Biochemist: A phenylalanine on a loop marks this site on the target, a DOPA 4,5-dioxygenase family protein from Chitinimonas.

The target sequence is: MSTTLKPAPVQVLTTIFHYHAHVYYDAATREQALLLRERVAQRFAVDMGCLFEQAVGPHPCAQYEIGFEQALFGSLVPWLMLNRLGLPVLVHPNTDAELADHVDHTLWLGGPLALRTDNLAVSLQAQGQSAPRPVVINTAPSQEN

The starting minibinder, 83 residues long, is: SDVAKEVFKFVKENPGATDEEIVEFLLKIRNDPKAAKELKKVMAELSSKEGQALREAMKNNPKLRAAYEALERMFDIYGFLFF

Computed backbone of the complex, before any changes:
Amino acid sequence: MSTTLKPAPVQVLTTIFHYHAHVYYDAATREQALLLRERVAQRFAVDMGCLFEQAVGPHPCAQYEIGFEQALFGSLVPWLMLNRLGLPVLVHPNTDAELADHVDHTLWLGGPLALRTDNLAVSLQAQGQSAPRPVVINTAPSQEN
Amino acid sequence: SDVAKEVFKFVKENPGATDEEIVEFLLKIRNDPKAAKELKKVMAELSSKEGQALREAMKNNPKLRAAYEALERMFDIYGFLFF
């Protein structure tokens, strides 16, 4: 058994549609998570997600999602490095490769946490590698007009 | 909400739904950004204390047990497709 690894070709940045940050919490840290959520929403034009109070899909505990565009990456992510209140944060891109986005394309602040990725692979296989669809669940934050 | 009605209608009318059928249903909603946003709200409500109580009540009702199991699979599959 000797399969030689070959380097993967370079992927271009335009493969990335947008980003998610997931802020994880539990009962003991919920108040910090809510404060952080409020502070981010006050300072950044993000798509602030609802609270999920239990594990869902790959996420092993309570969390909320922050959706954001590439233009915010250079400000929001460093702001979270300084201001996440000790909470673990997963930052990942959204591309066509949803499993890789949660496994390979991750940036952890205060992690990693063990994600539940077995079902993601099964769900993608159940699609049978069907026609590509845009992964657009980040509804761009509404700007006050 | 219309999306909430569609979710409960699906699980009640398709109690033996396969994972593939659930994926198809969810992907149809994901292709409409307004419906996808509303689905997130529905699923977040199901994750709340009140939503957990509703799901427990479905689990304990023999007429709704199959719909409950489909909803539980849908909730988990949703998280993989939308997050």
């Amino acid at each position: 058994m000797s399969t030689t690894l070959k380097p993967a070709p370079v992927q271009v940045l335009t493969t990335i549609f947008h980003y998610h940050a997931h802020v994880y919490y539990d009962a003991a840290t919920r108040e910090q998570a809510l404060l952080l959520r409020e502070r981010v929403a006050q300072r950044f034009a993000v798509d602030m997600g609802c609270l999920f109070e239990q594990a869902v899909g790959p996420h092993p505990c309570a969390q909320y999602e922050i959706g954001f565009e590439q233009a915010l990456f250079g400000s929001l992510v460093p702001w979270l490095m300084l201001n996440r209140l000790g909470l673990p944060v997963l930052v990942h891109p959204n591309t066509d490769a949803e499993l890789a986005d949660h496994v390979d394309h991750t940036l952890w602040l205060g992690g990693p946490l063990a994600l539940r990725t077995d079902n993601l692979a099964v769900s993608l296989q159940a699609q049978g590698q069907s026609a590509p669809r845009p992964v657009v669940i980040n509804t761009a934050p509404s700007q006050e007009n | 909400s219309d999306v909430a009605k569609e979710v409960f209608k699906f699980v009640k009318e398709n109690p033996g739904a396969t994972d593939e059928e659930i994926v198809e249903f969810l992907l149809k909603i994901r292709n409409d950004p307004k419906a996808a946003k509303e689905l997130k709200k529905v699923m977040a409500e199901l994750s709340s204390k009140e939503g957990q109580a509703l799901r427990e009540a479905m689990k304990n009702n023999p007429k709704l047990r199959a719909a409950y199991e489909a909803l539980e699979r849908m909730f988990d599959i949703y998280g993989f497709l939308f997050f």

How do they meet?

Structural biologist: None of these binders has been made or assayed; structures and outcomes alike are predictions. That phenylalanine, target F52, lies against binder M43, A44, S47 and Y78. Binder F80 rests near target P58 and L120, and the binder's last residue, F83, reaches a cluster of target histidines.

Biochemist: Would you expect the binder mutation E20L to destabilise the complex?

Structural biologist: No, stability likely stays the same. In helix 2, glutamate rests against target A126, which leucine only grazes, suggesting that this contact matters little. The starting design remains the parent sequence.

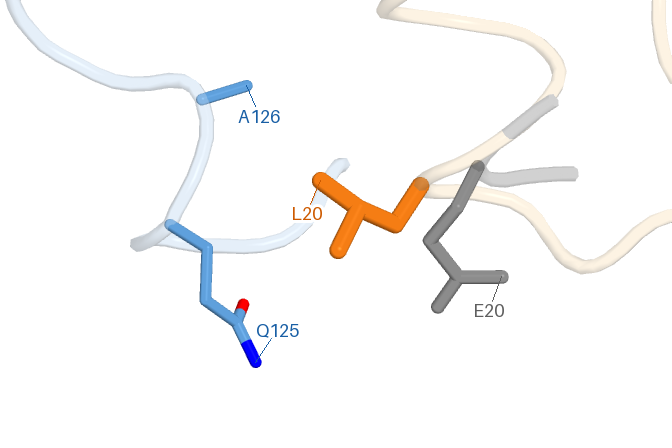
E20L beside target Q125 and A126, with the old side chain gray, the new one orange and target residues blue. These views use one predicted model apiece and draw its polar contacts as dashes; the text goes by what most predictions agree on, which may be fewer bonds.

Biochemist: Will the target be bound less tightly after K40W?

Structural biologist: No, about equally tightly by prediction, so lysine stays. This helix 3 position trades a salt bridge with target E65 for packing against G49, F52 and E65. Binder R30 also loses its salt bridge to target E98, so gains and losses may cancel.

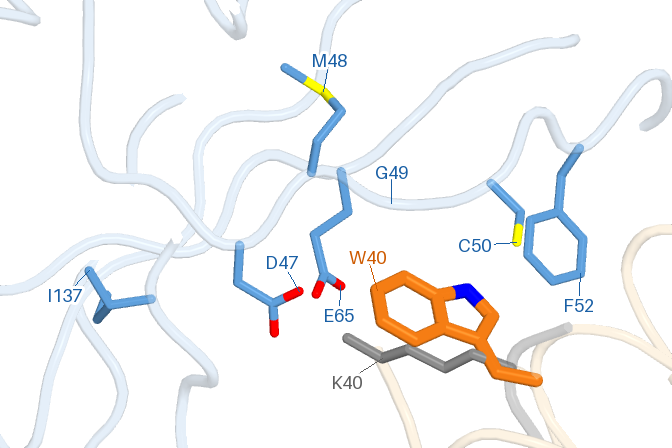
K40W with target G49, F52 and E65.

Biochemist: Does K37N+F80A reduce binding?

Structural biologist: Yes, predicted binding falls sharply, and the pair is dropped. Neither residue at binder position 37 makes a steady contact. In helix 5, F80 covers target G57, P58, N119 and L120, while alanine reaches only L120. Losing the ring is the likelier cause, though this trial doesn't isolate it.

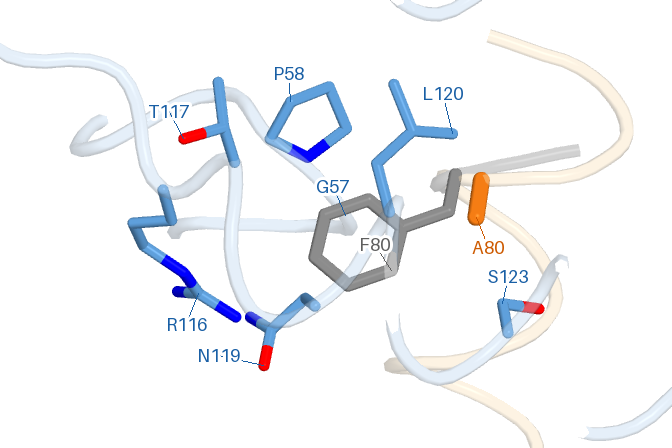
F80A with target G57, P58, N119 and L120.

Biochemist: Would ordering R55L+F75Y give me a better binder than I have now?

Structural biologist: Yes, a better one is predicted, and it becomes the parent sequence. Leucine in helix 4 gives up arginine's hydrogen bond to target Q54. In helix 5, tyrosine leaves Q54 but stays against target V56, and hydrogen-bonds to the backbone of A55, as its added hydroxyl allows. The binder also shifts, and neither mutation can take sole credit.

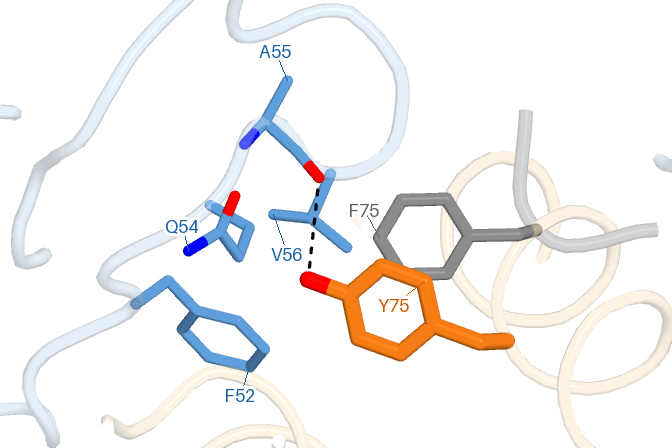
F75Y with target Q54, A55 and V56.

Biochemist: Would you expect K40E to destabilise the complex?

Structural biologist: No, the complex is likely stabilised, so K40E is carried forward. The salt bridge to target E65 goes, but glutamate keeps touching F52, lies against C50 and hydrogen-bonds to its backbone. The binder resettles, bringing its Y75 and F83 onto target F52. A carboxylate can accept a backbone hydrogen bond where lysine's amine cannot, which may favor this arrangement.

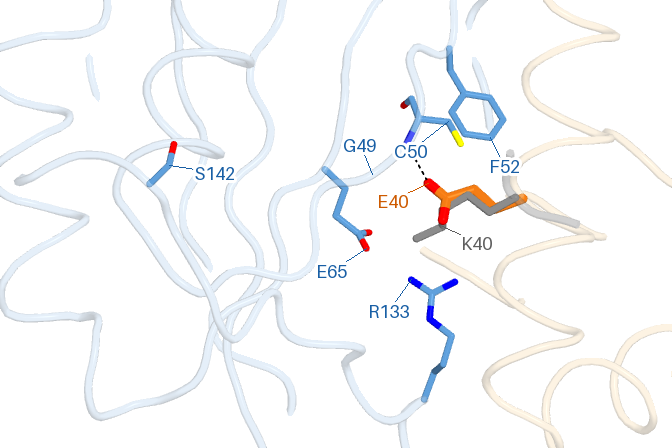
K40E with target C50, F52 and E65.

Biochemist: Will the target be held less tightly after M43F?

Structural biologist: No, the modelled grip is about equal, and methionine stays. Both side chains reach from helix 3 to target F52, and the ring finds no new partner.

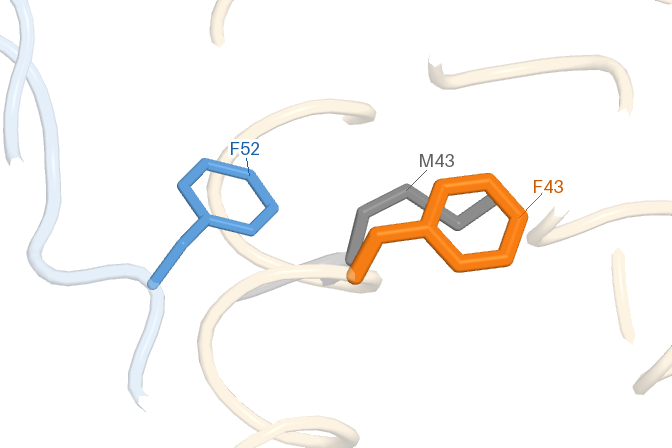
M43F beside target F52.

Biochemist: Does E40R+F80L reduce binding to the target?

Structural biologist: Yes, it is computed to reduce it, so the parent sequence stands. Arginine still touches target F52 but loses the backbone bond to C50. Leucine keeps only target N119 from the broad patch under binder F80. Either loss could be responsible.

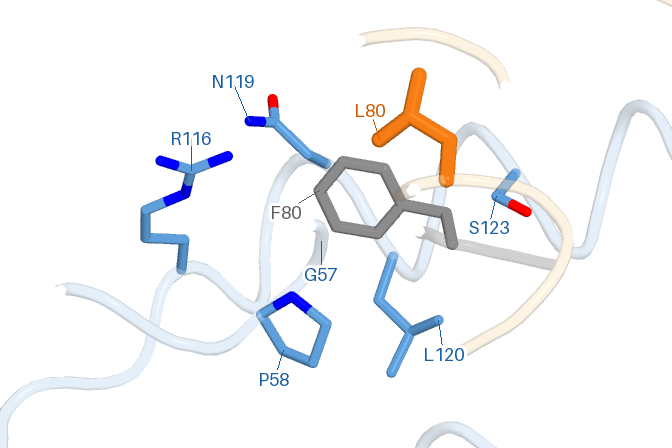
F80L with target P58, N119 and L120.

Biochemist: Would I get a better binder by ordering F83N?

Structural biologist: Yes, a better one is expected, and it is the new parent sequence. Phenylalanine lies against target F52, V56, P58, H59 and E65. Asparagine sits against P58, H102 and L120 and hydrogen-bonds to E98 and H102, while its backbone keeps a bond to H102 and adds one to H59. A small amide plausibly suits these polar neighbours.

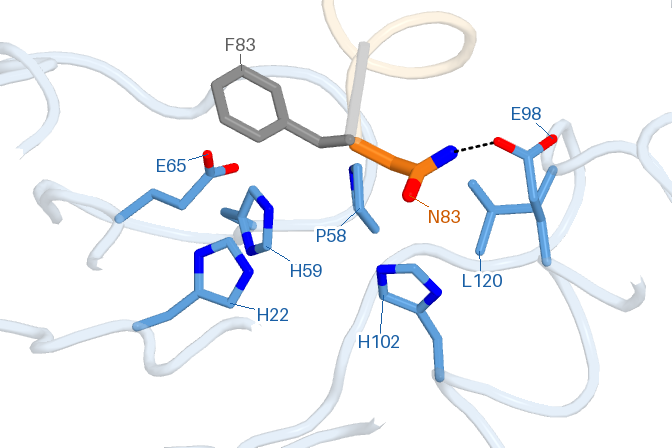
F83N with target H59, E98 and H102.

Biochemist: Should I expect N31E to destabilise the complex?

Structural biologist: No, stability is likely unchanged, and asparagine is retained. It only brushes target Q129 from helix 2, and glutamate makes no lasting contact, so little seems to be at stake.

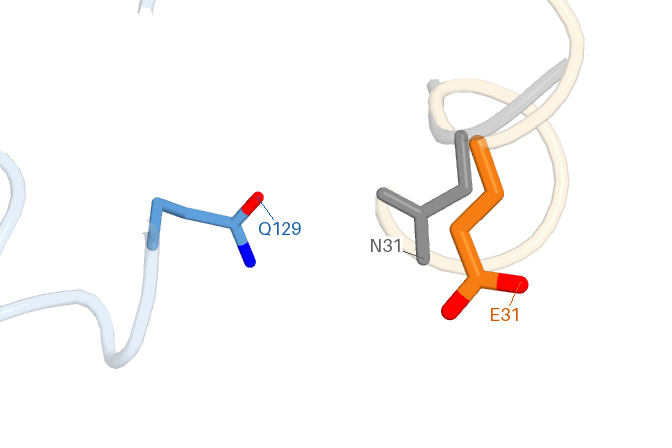
N31E near target Q129.

Biochemist: Will the target be bound less tightly after G79Q?

Structural biologist: Yes, far less tightly in the prediction, so glycine stays. It skims target V56, G57 and P58 from helix 5. Glutamine touches V56 and hydrogen-bonds to R116 and the G57 backbone, yet binder Y75 leaves target F52 and binder E40 nears the like charge of target E65. A side chain here may wedge the surfaces out of alignment.

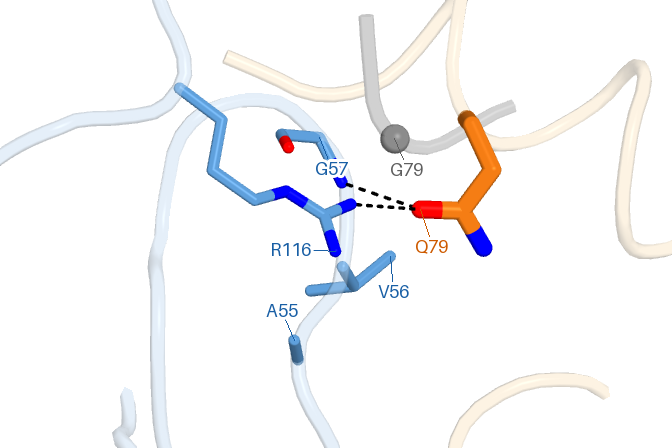
G79Q with target V56, G57 and R116.

Biochemist: Does S47D reduce binding?

Structural biologist: Yes, predicted binding drops, and serine is kept. From helix 3, serine touches target F52 and Q54 and bonds to the E53 backbone. Aspartate adds hydrogen bonds to Q54, but binder K41, Q52 and Y75 lose packing against target C50, Q54 and F52, respectively. Those losses, or the cost of partly burying a charge, may outweigh the gain.

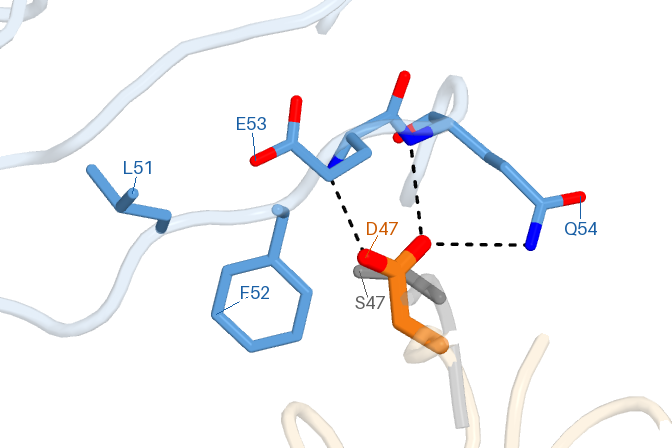
S47D with target F52, E53 and Q54.

Biochemist: Would ordering Y75Q give me a better binder?

Structural biologist: No, a worse one is predicted, so tyrosine remains. Glutamine still meets target V56 but loses F52 and the backbone bond to A55. Tyrosine probably fits because its rigid ring provides packing while positioning a polar tip.

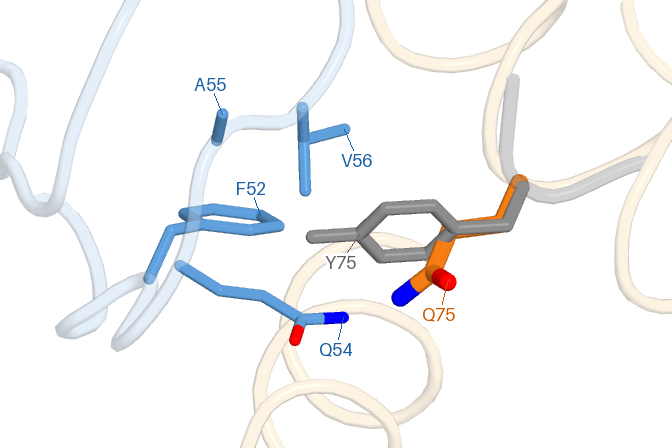
Y75Q with target F52, A55 and V56.

Biochemist: Would you expect N83M to destabilise the complex?

Structural biologist: No, stability likely holds, and asparagine stays. Methionine gives up the side-chain bonds to target E98 and H102, but nestles against H22, F52, V56 and H59, and its backbone gains bonds to H22 and H92. This region apparently accepts either arrangement.

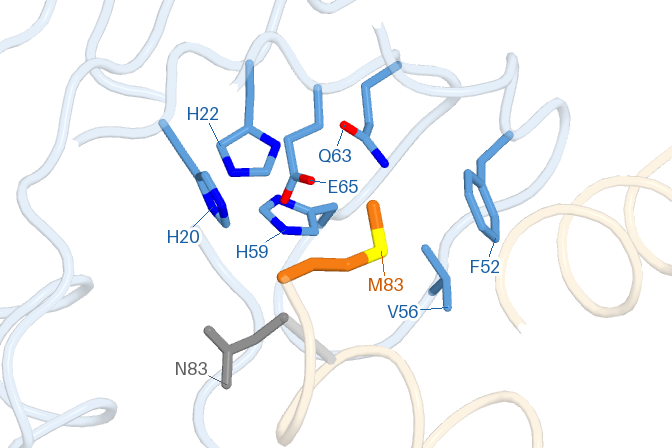
N83M with target H22, F52, V56 and H59.

Biochemist: Will the target be held less tightly after N31Q+Y75M?

Structural biologist: Yes, less tightly as modelled, and neither is kept. Binder position 31 loses only a glancing contact with target Q129. Methionine merely grazes target V56 and G57, lacking tyrosine's packing and its bond to A55. By analogy with Y75Q, I suspect Y75M, though the mutations aren't separated.

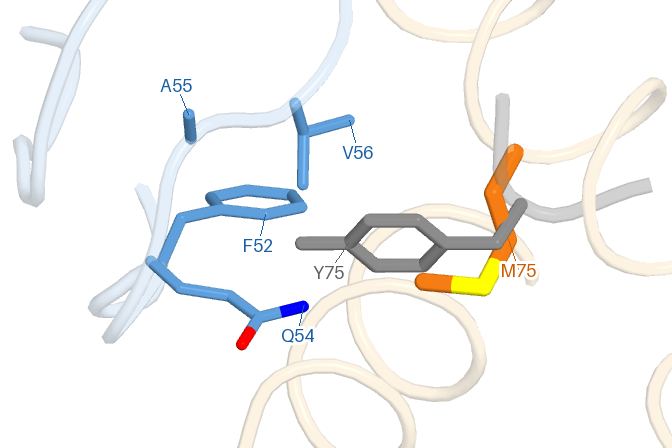
Y75M with target F52, A55 and V56.

Biochemist: Does R30I+G79A reduce binding to the target?

Structural biologist: Yes, a large reduction is predicted, leaving the parent sequence in place. Isoleucine still touches target R133 and removes a like-charge pairing there, but forfeits the salt bridge to E98. Alanine puts a methyl against target V56, where room may be scarce. Both could contribute.

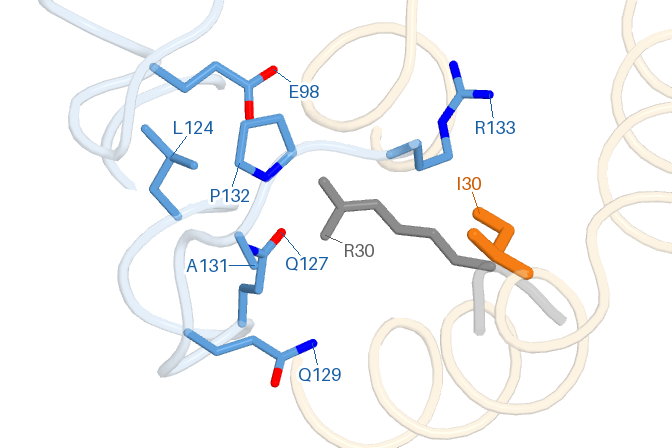
R30I with target E98 and R133.

Biochemist: Would ordering L27F+N83H improve on what I have?

Structural biologist: No, I expect a worse binder, so the pair is set aside. In helix 2, position 27 switches from target Q129 to Q127. Histidine keeps the backbone bonds to target H59 and H102, but its side chain bonds to E65 instead of E98 and H102. Binder F82 also lets go of target R133. Each mutation's share is unclear.

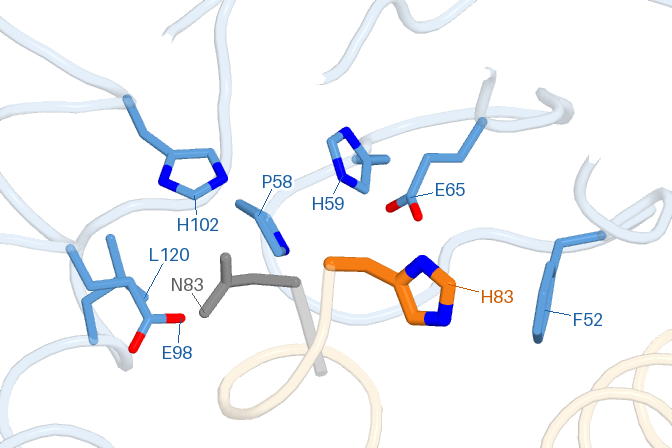
N83H with target H59, E65, E98 and H102.

Biochemist: Would you expect G79A+N83P to destabilise the complex?

Structural biologist: Yes, it is likely destabilised, and neither goes forward. Proline occupies much of asparagine's spot but makes none of its hydrogen bonds. Alanine again meets target V56, and binder Y75 loses target F52 and A55. Missing bonds and crowding are both plausible causes.

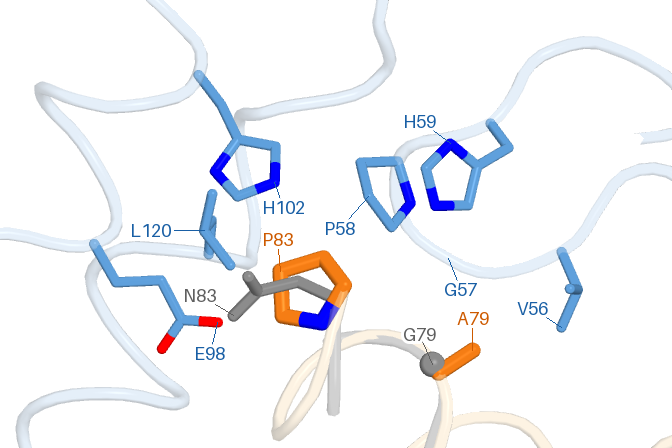
G79A+N83P with target V56, P58, E98 and H102.

Biochemist: Will the target be bound less tightly after M43Q?

Structural biologist: No, about equally tightly by prediction, so methionine remains. Glutamine lies against target F52 too, suggesting that this contact needn't come from a strongly hydrophobic residue.

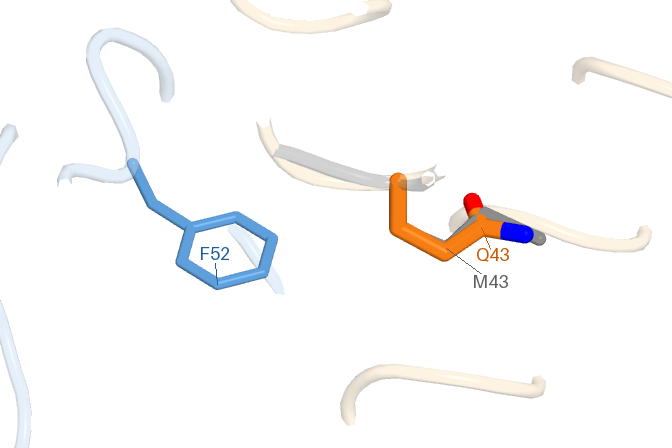
M43Q beside target F52.

Biochemist: Which design comes out best overall?

Structural biologist: The one carrying K40E+R55L+F75Y+F83N. It is predicted to bind far better than the start, with a confidently modelled interface.

Its sequence is: SDVAKEVFKFVKENPGATDEEIVEFLLKIRNDPKAAKELEKVMAELSSKEGQALLEAMKNNPKLRAAYEALERMYDIYGFLFN

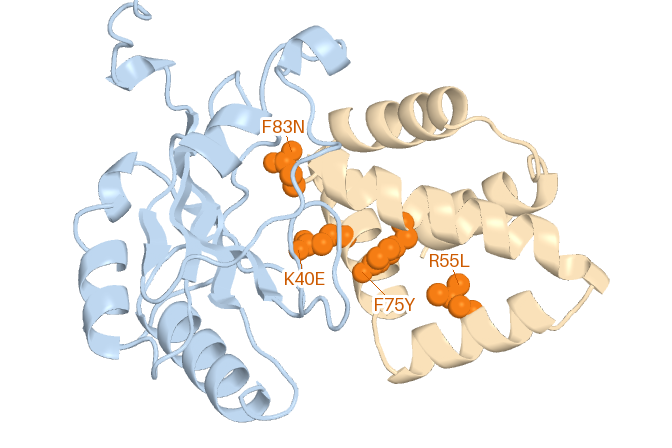
The final complex, with the target pale blue, the binder pale orange and side chains that differ from the start as orange spheres.

Biochemist: So what does this target want from a binder?

Structural biologist: The predictions favor packing around target F52 and V56, combined with hydrogen bonds to that loop's backbone. On the binder, that means glutamate at 40, a small neutral serine at 47 and tyrosine at 75. They also favor glycine at 79, and asparagine or methionine at 83 among the target's histidines. Paired mutations suggest keeping the aromatic ring at 80 and, less certainly, the arginine at 30 that meets target E98. Binder positions 20, 31 and 43 tolerate the single mutations tried.

The predictions argue against aspartate at 47, flexible replacements for the tyrosine at 75, added bulk at 79 and probably smaller side chains at 80. Extra hydrogen bonds are a poor guide by themselves: at 47 and 79 they come with lost packing elsewhere and weaker predicted binding.